The surface this nanobody covers is strongly acidic: a helical stretch rich in aspartate and glutamate, with a few hydrophobic side chains among them, beside a short strand and a loop bearing an arginine. It belongs to a DUF1292 domain-containing protein from Paenibacillaceae.

Target sequence: MNATILNAKMEHHADSGYVGQVQFTLESHKSTYEITFFSKKGRDWDYSLSFTKESGSEEELLAADALIEEDDELFDQLLDAVEAHMNK

Starting nanobody: EVQLVESGGGTVQPGGSLRLSCEVSGTVSYIRKSGWDRQAPGKQRELVATINRNDNPEYADSVKGRFAISRDKDKNTVYLEMNNLKPEDTAVYYCDVEIRQRVRGSVRTSWGQGTQVTVSS

Predicted complex (target, then binder):
Amino acid sequence: MNATILNAKMEHHADSGYVGQVQFTLESHKSTYEITFFSKKGRDWDYSLSFTKESGSEEELLAADALIEEDDELFDQLLDAVEAHMNK
Amino acid sequence: EVQLVESGGGTVQPGGSLRLSCEVSGTVSYIRKSGWDRQAPGKQRELVATINRNDNPEYADSVKGRFAISRDKDKNTVYLEMNNLKPEDTAVYYCDVEIRQRVRGSVRTSWGQGTQVTVSS
């Protein structure tokens, strides 16, 4: 499954490392999501998923979280989006 | 668990060539990127080259035009062709893979034991 990327950015801080954020939507979902990626050295990554702003479906969020965990190509699309900003 | 076995290191004269190989085996669900790092005596480990799932390579500026990374998808093997070698390329070269862990969706990097490359006259 492919996401629609609305925005992506990456910040680097000496004491917290890399923090990248992608705002995106999924086909047939009404919610708009933000995934935040964390890495100290840019080699190991963890993430968290949230709504971008105020409202969203909790059921859709749980489904999106499961999709990101299961669908490697979706996960790569999101992580690639923020990694494109690391070298700039 | 992933196992990485590097080979192809050795000693060559300046201007020479070497080809490094890294065979990846074990239980691996998803490799995002493969690559090579190096560490010279007294220096920090540095990224040399990476290749992603779409076979798009990236190189450190110090090796662009001289090194070429590739992979054999059938054998799960990563190669580094090193041409026009210089004394400053002397280092231990480490193979690495970025693995997507199915649990929690995290990415973790695994490393090989390293292979020595020495460039001296």

All structures and binding outcomes here are computer predictions, not measurements. Numbering is sequential along each chain, not by an antibody scheme. Each round makes its swaps in the running best binder and is compared with it.

Is Arg102Thr/Val107Pro a predicted improvement over the starting design?

No, it is a large step backward, with no reliable pose. In the binder's CDR3, Arg102 forms a salt bridge with target Asp72, while Val107 pairs backbones with target Trp45 and rests against Phe75. Proline lacks an amide hydrogen and may spoil that pairing, though either swap could be responsible.

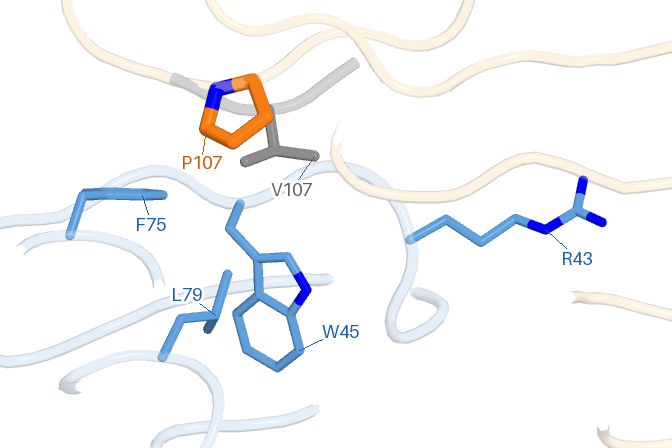
Val107Pro near target Arg43, Trp45, Phe75 and Leu79, with the old side chain gray, the new one orange and target residues blue. Each close-up shows one of several predicted models, with close polar atoms joined by dashes; the text goes by what most predictions agree on, which may be fewer bonds.

Could Tyr30Phe/Gly105Arg give the binder a tighter hold?

Yes, the predicted hold is tighter, and both swaps carry forward. Where glycine only grazed the surface, Arg105 pairs backbones with target Tyr47 and forms salt bridges with Asp65 and Glu69. These gains probably outweigh the hydrogen bond to target Asp76 that Phe30 gives up.

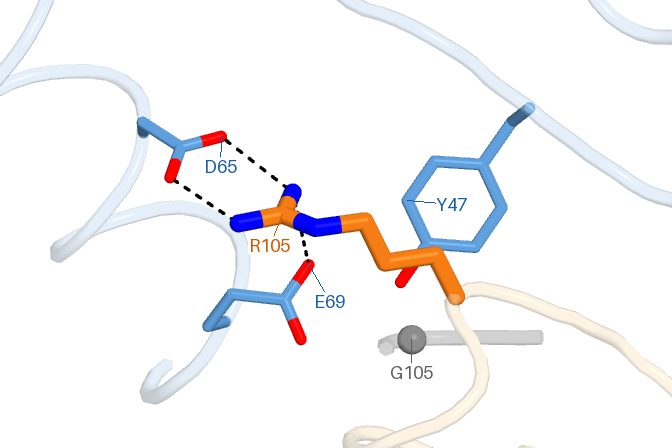
Gly105Arg with target Tyr47, Asp65 and Glu69.

True or false: Glu98Arg binds less tightly than the running best?

False; it is predicted to bind far more tightly, and it is kept. Glu98 sat near target Glu83, so removing that repulsion is a likely reason. Arg98 lies against target Arg43 despite their shared charge, and binder Thr109 and Trp111 now settle against Arg43 too.

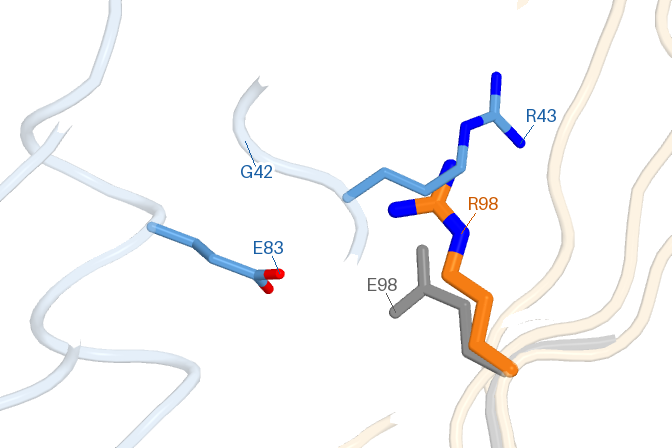
Glu98Arg with target Gly42, Arg43 and Glu83.

Better, worse or tie: which fits Arg32Gly/Arg53Lys/Asp96His/Arg100Tyr?

Far worse in prediction, with no dependable pose. The three arginines formed salt bridges along the target's acidic stretch from Glu69 to Glu83, and Asp96 paired with target Arg43. Disturbing so many charge pairs may be the cause, but no swap can be singled out.

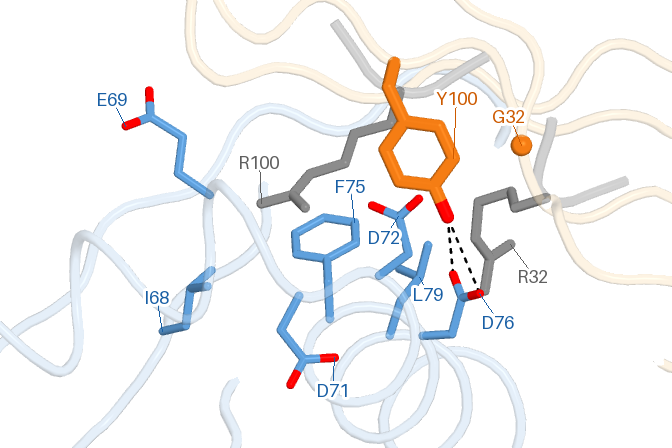
Arg100Tyr and Arg32Gly with target Glu69, Asp72, Phe75, Asp76 and Leu79.

Does Asp96Ser/Ser106Pro improve on the running best?

No, predicted binding falls sharply and the pose is uncertain. Ser96 cannot keep the salt bridge to target Arg43. Ser106 only brushed the target strand, but proline there might distort the neighboring backbone pairing.

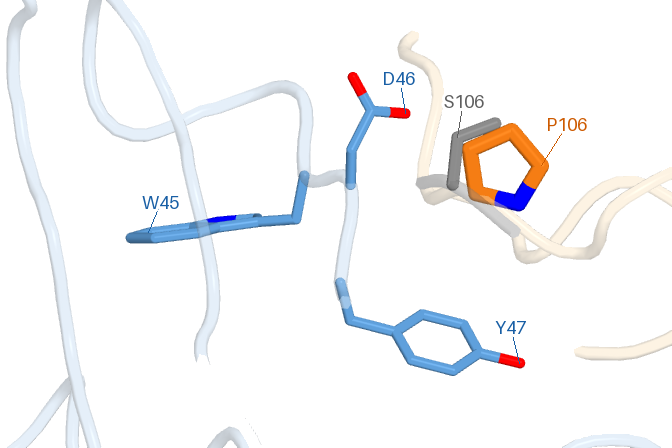
Ser106Pro with target Trp45, Asp46 and Tyr47.

Could Arg32Tyr tighten the hold?

No, the modelled hold stays similar, so the swap is set aside. In CDR1, salt bridges to target Asp76, Asp80 and Glu83 give way to hydrogen bonds with the latter two, while contact with Leu79 persists. Binder Arg98 gains a bridge to target Glu83, but binder Phe30 loses its packing, so the changes may cancel.

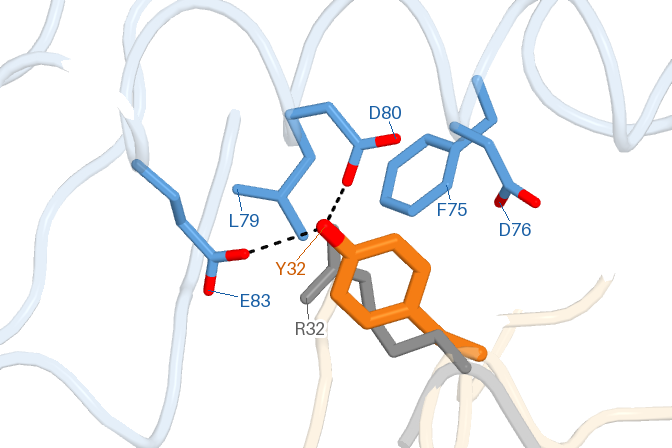
Arg32Tyr with target Asp76, Leu79, Asp80 and Glu83.

True or false: Phe30Tyr/Arg32Tyr/Arg53Ser/Arg100Ala weakens binding?

False; computed binding is tighter, and all four swaps enter the running best. Tyr30 regains its hydrogen bond to target Asp76 and touches Phe75. Tyr32 lies along the target helix, hydrogen bonding to Asp80 and Glu83. The smaller Ser53 and Ala100 still reach target Asp76 and Phe75 respectively, and binder Arg102 takes over the bond to target Ile68's backbone. Three arginines go, which suggests that fit can count for more than positive charge alone.

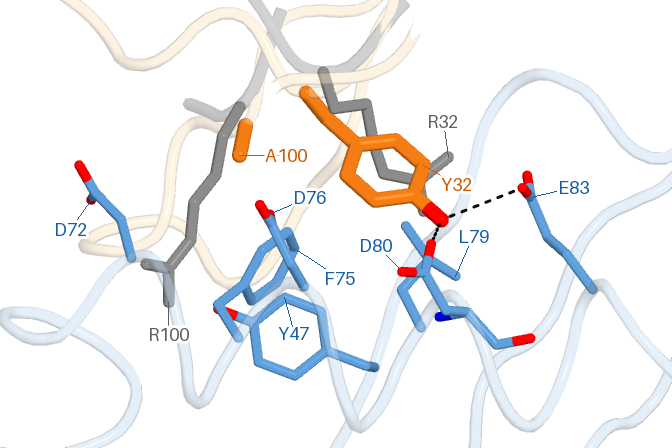
Arg32Tyr and Arg100Ala with target Phe75, Asp76, Leu79, Asp80 and Glu83.

Is Lys33Tyr/Asp96Trp better, worse or a tie?

Worse, by prediction. Two salt bridges disappear, from Lys33 to target Glu83 and from Asp96 to target Arg43. The aromatic replacements offer little in return: Tyr33 finds no lasting contact, and Trp96 only skims Arg43.

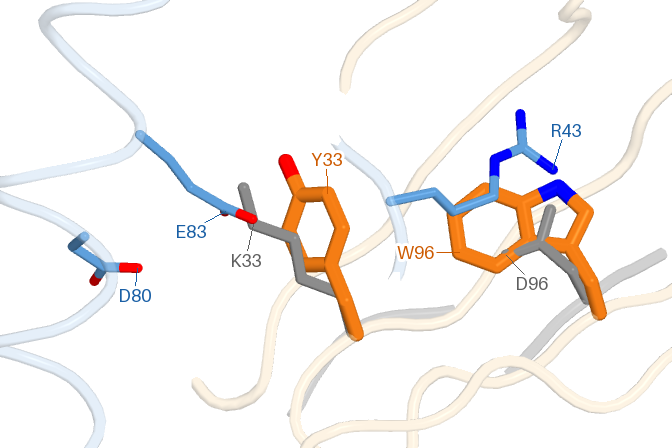
Lys33Tyr and Asp96Trp with target Arg43, Asp80 and Glu83.

Is Tyr30Asn/Tyr32Gln/Val107Gly/Arg108His an improvement?

No, it is a large predicted setback, without a trustworthy pose. The tyrosines covered the target helix, while Val107 and Arg108 held the target strand at Trp45 and Asp46. Both parts of the interface probably suffer.

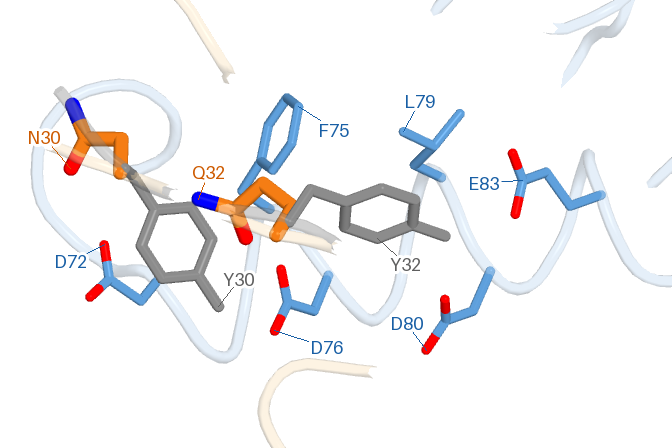
Tyr32Gln and Tyr30Asn laid onto the earlier design's pose, with target Asp72, Asp76, Asp80 and Glu83.

Could Arg105Met give a firmer grip?

No, the predicted grip is about the same, and Arg105 stays. Methionine loses the salt bridge to target Asp65 but keeps the backbone pairing with Tyr47 and packs against Tyr47 and Ser48. Charge therefore seems dispensable here.

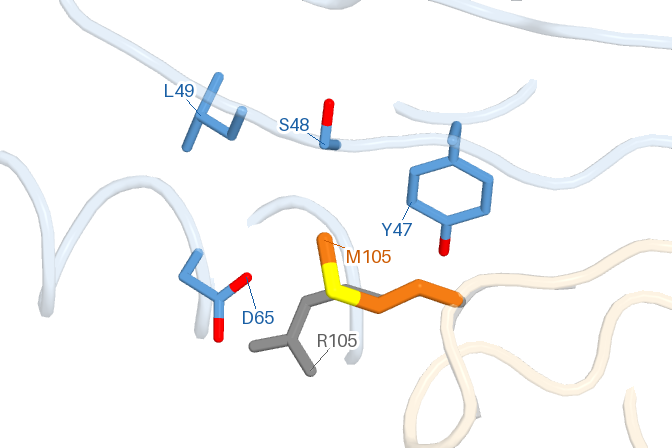
Arg105Met with target Tyr47, Ser48, Leu49 and Asp65.

True or false: Tyr30Arg/Arg108Lys binds less tightly?

True, it is predicted to bind less tightly. Arg30 gains salt bridges to target Asp72 and Asp76 but loses the ring's packing against Phe75 and Asp76. Lys108 still touches target Asp44, yet lacks arginine's bonds to Asp46 and the Trp45 backbone. Keeping a charge does not guarantee keeping its contacts.

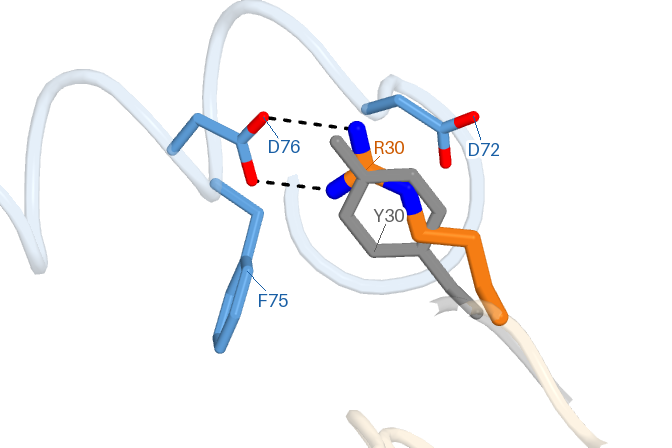
Tyr30Arg with target Asp72, Phe75 and Asp76.

Which tag suits Ser53Gly/Arg102Glu: better, worse or tie?

Worse, by a wide computed margin. Gly53 drops the hydrogen bond to target Asp76. Arg102 bonded to the backbone of target Ile68 and Glu69 and bridged to Asp72, whereas glutamate hardly reaches Glu69 and is probably repelled by this acidic patch.

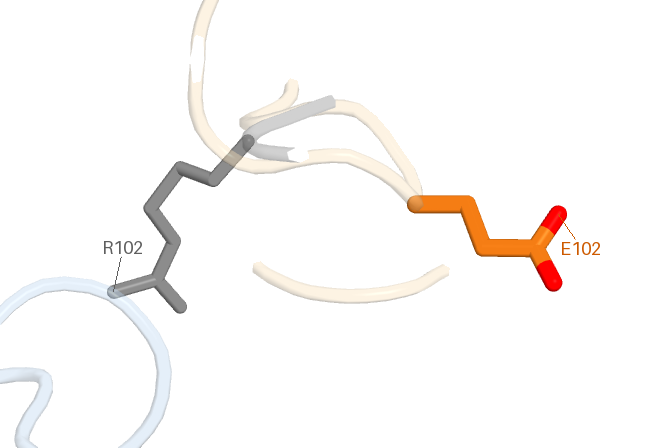
Arg102Glu, with the old binder laid onto the new pose and no target residue drawn.

Does Ser53Ala/Asp96Thr/Arg102Tyr/Val107Leu improve binding?

No, the prediction is far poorer and gives no settled pose. The swaps remove side chains that bonded to target Asp76, Arg43 and Asp72. Leucine also adds bulk where valine met target Trp45 and Phe75, though its own effect cannot be separated.

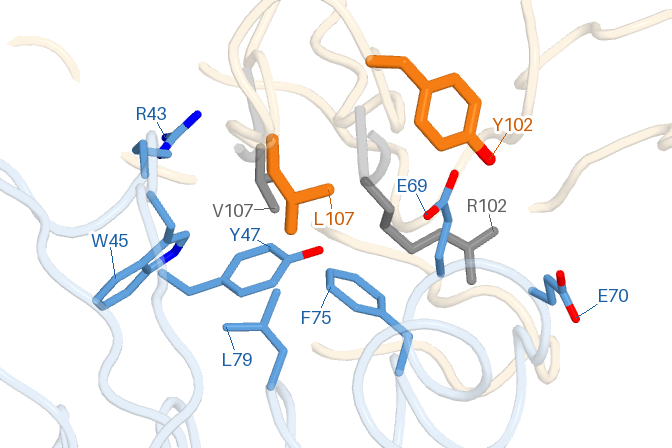
Val107Leu and Arg102Tyr laid onto the earlier design's pose, with target Trp45, Glu69 and Phe75.

Could Ala100Arg/Val103Ala/Arg105Pro/Arg108Lys strengthen the hold?

No, the modelled hold is looser. Arg100 reaches target Ile68 and Asp72, but binder Arg102 loses its bonds to the target backbone and Ala103 lets go of target Glu69. Pro105 no longer pairs with target Tyr47, and Lys108 only grazes target Asp44. New strand bonds from binder Ser106 apparently do not compensate.

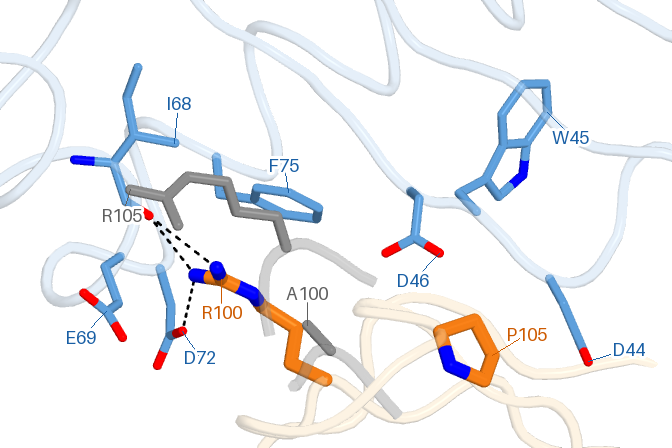
Ala100Arg and Arg105Pro with target Asp44, Ile68, Asp72 and Phe75.

True or false: Tyr30Ile/Arg98Lys/Ser106Lys/Arg108Lys weakens binding?

True, predicted binding is much weaker, and the binder cannot be placed with confidence. Isoleucine lacks the hydroxyl that Tyr30 offered target Asp76. Lysines may fail to reproduce Arg98's contacts with target Arg43 and Glu83, or Arg108's with the strand.

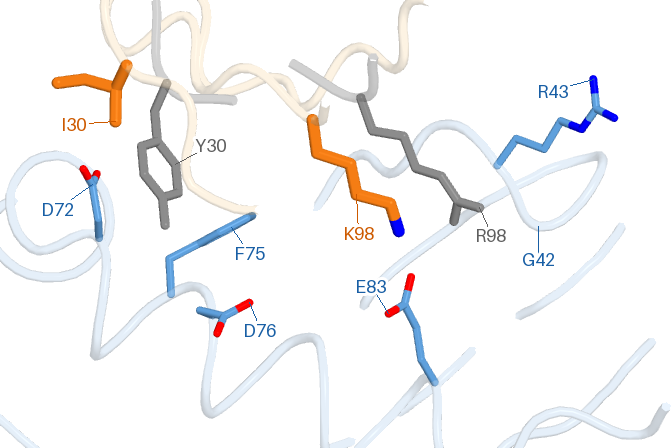
Tyr30Ile and Arg98Lys with target Arg43, Phe75, Asp76 and Glu83.

Better, worse or tie for Arg102Leu/Ser106Lys/Arg108His/Thr109Arg?

Far worse as computed, again with no reliable pose. Leucine cannot make Arg102's polar bonds to target Ile68, Glu69 and Asp72. The other swaps rework the segment running along target Asp44 to Tyr47, so the cause may be shared.

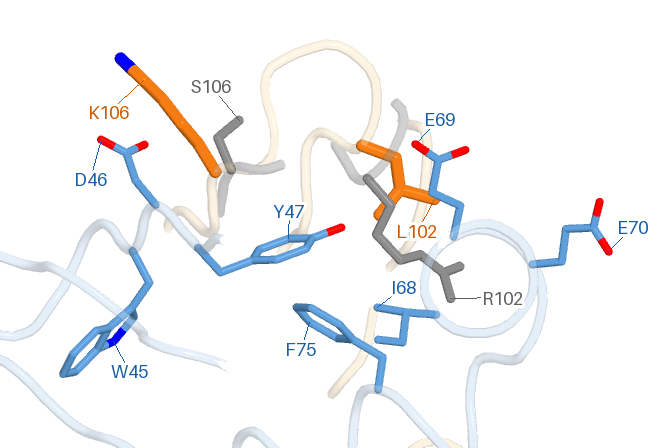
Arg102Leu and Ser106Lys with target Trp45, Asp46, Tyr47, Ile68 and Glu69.

Is Asp96Met an improvement over the running best?

No, it is a large step backward in predicted binding. Methionine loses the salt bridge to target Arg43 and makes no stable contact of its own. As a lone swap, it points to that charge pair as important, consistent with every other round that replaces Asp96.

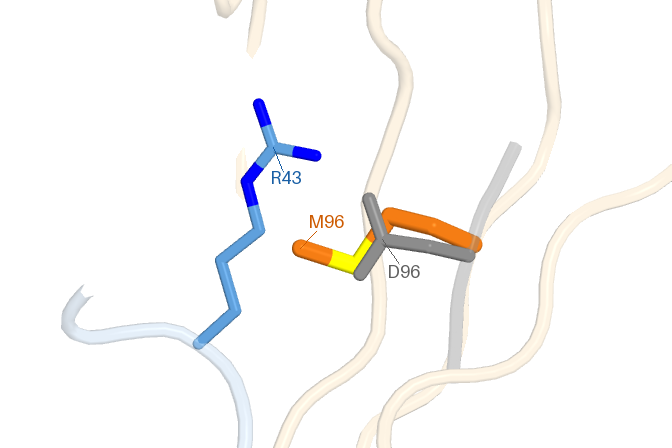
Asp96Met with target Arg43.

Could Tyr32Thr/Arg105Thr give a tighter hold?

No, the expected hold is far looser, with no convincing pose. Threonine is short and branched, and probably cannot span target Asp76 to Glu83 as Tyr32 does, or lie along target Tyr47 as arginine and methionine do at binder position 105. Which loss matters more is unresolved.

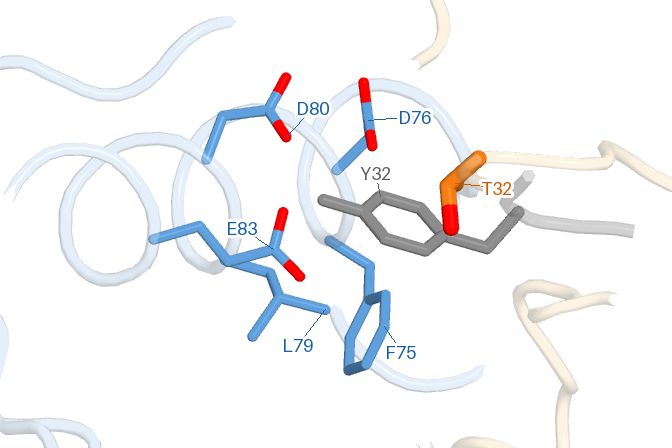
Tyr32Thr with target Asp76, Leu79, Asp80 and Glu83.

Which design is best overall?

It is the starting nanobody with Arg32Tyr/Arg53Ser/Glu98Arg/Arg100Ala/Gly105Arg. It is predicted to bind far better than the start, through a confidently modelled interface.

Final sequence: EVQLVESGGGTVQPGGSLRLSCEVSGTVSYIYKSGWDRQAPGKQRELVATINSNDNPEYADSVKGRFAISRDKDKNTVYLEMNNLKPEDTAVYYCDVRIAQRVRRSVRTSWGQGTQVTVSS

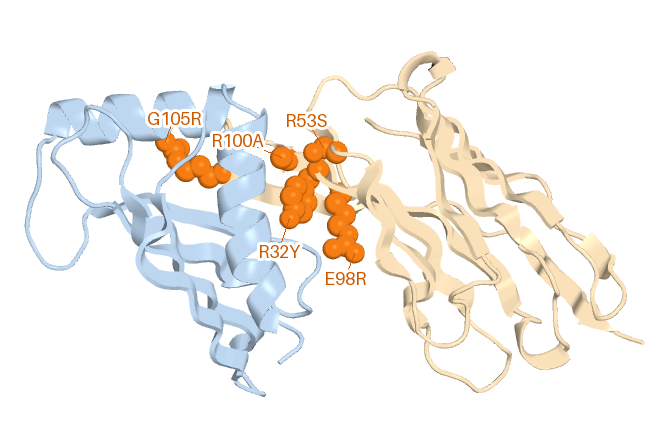
The whole final complex, with the target pale blue, the binder pale orange and side chains that differ from the start as orange spheres.

What does this target want from a binder?

The predictions favor charges matched to their local partners. The clearest evidence is for binder Asp96, facing target Arg43, and for arginine over glutamate at binder position 98, near target Glu83.

Along the target's helical stretch, they favor binder Tyr30 and Tyr32, which both pack and hydrogen bond, with Lys33 and Arg102 supplying salt bridges and small residues sufficing at 53 and 100. Along the target strand, they favor backbone pairing through binder positions 105 and 107, with a long side chain at 105, valine at 107 and arginine at 108. Most of these preferences come from combined swaps and are less certain.

The predictions argue against replacing binder Asp96, putting acids at 98 or 102, placing proline at 105 through 107, or treating lysine as a stand-in for Arg108.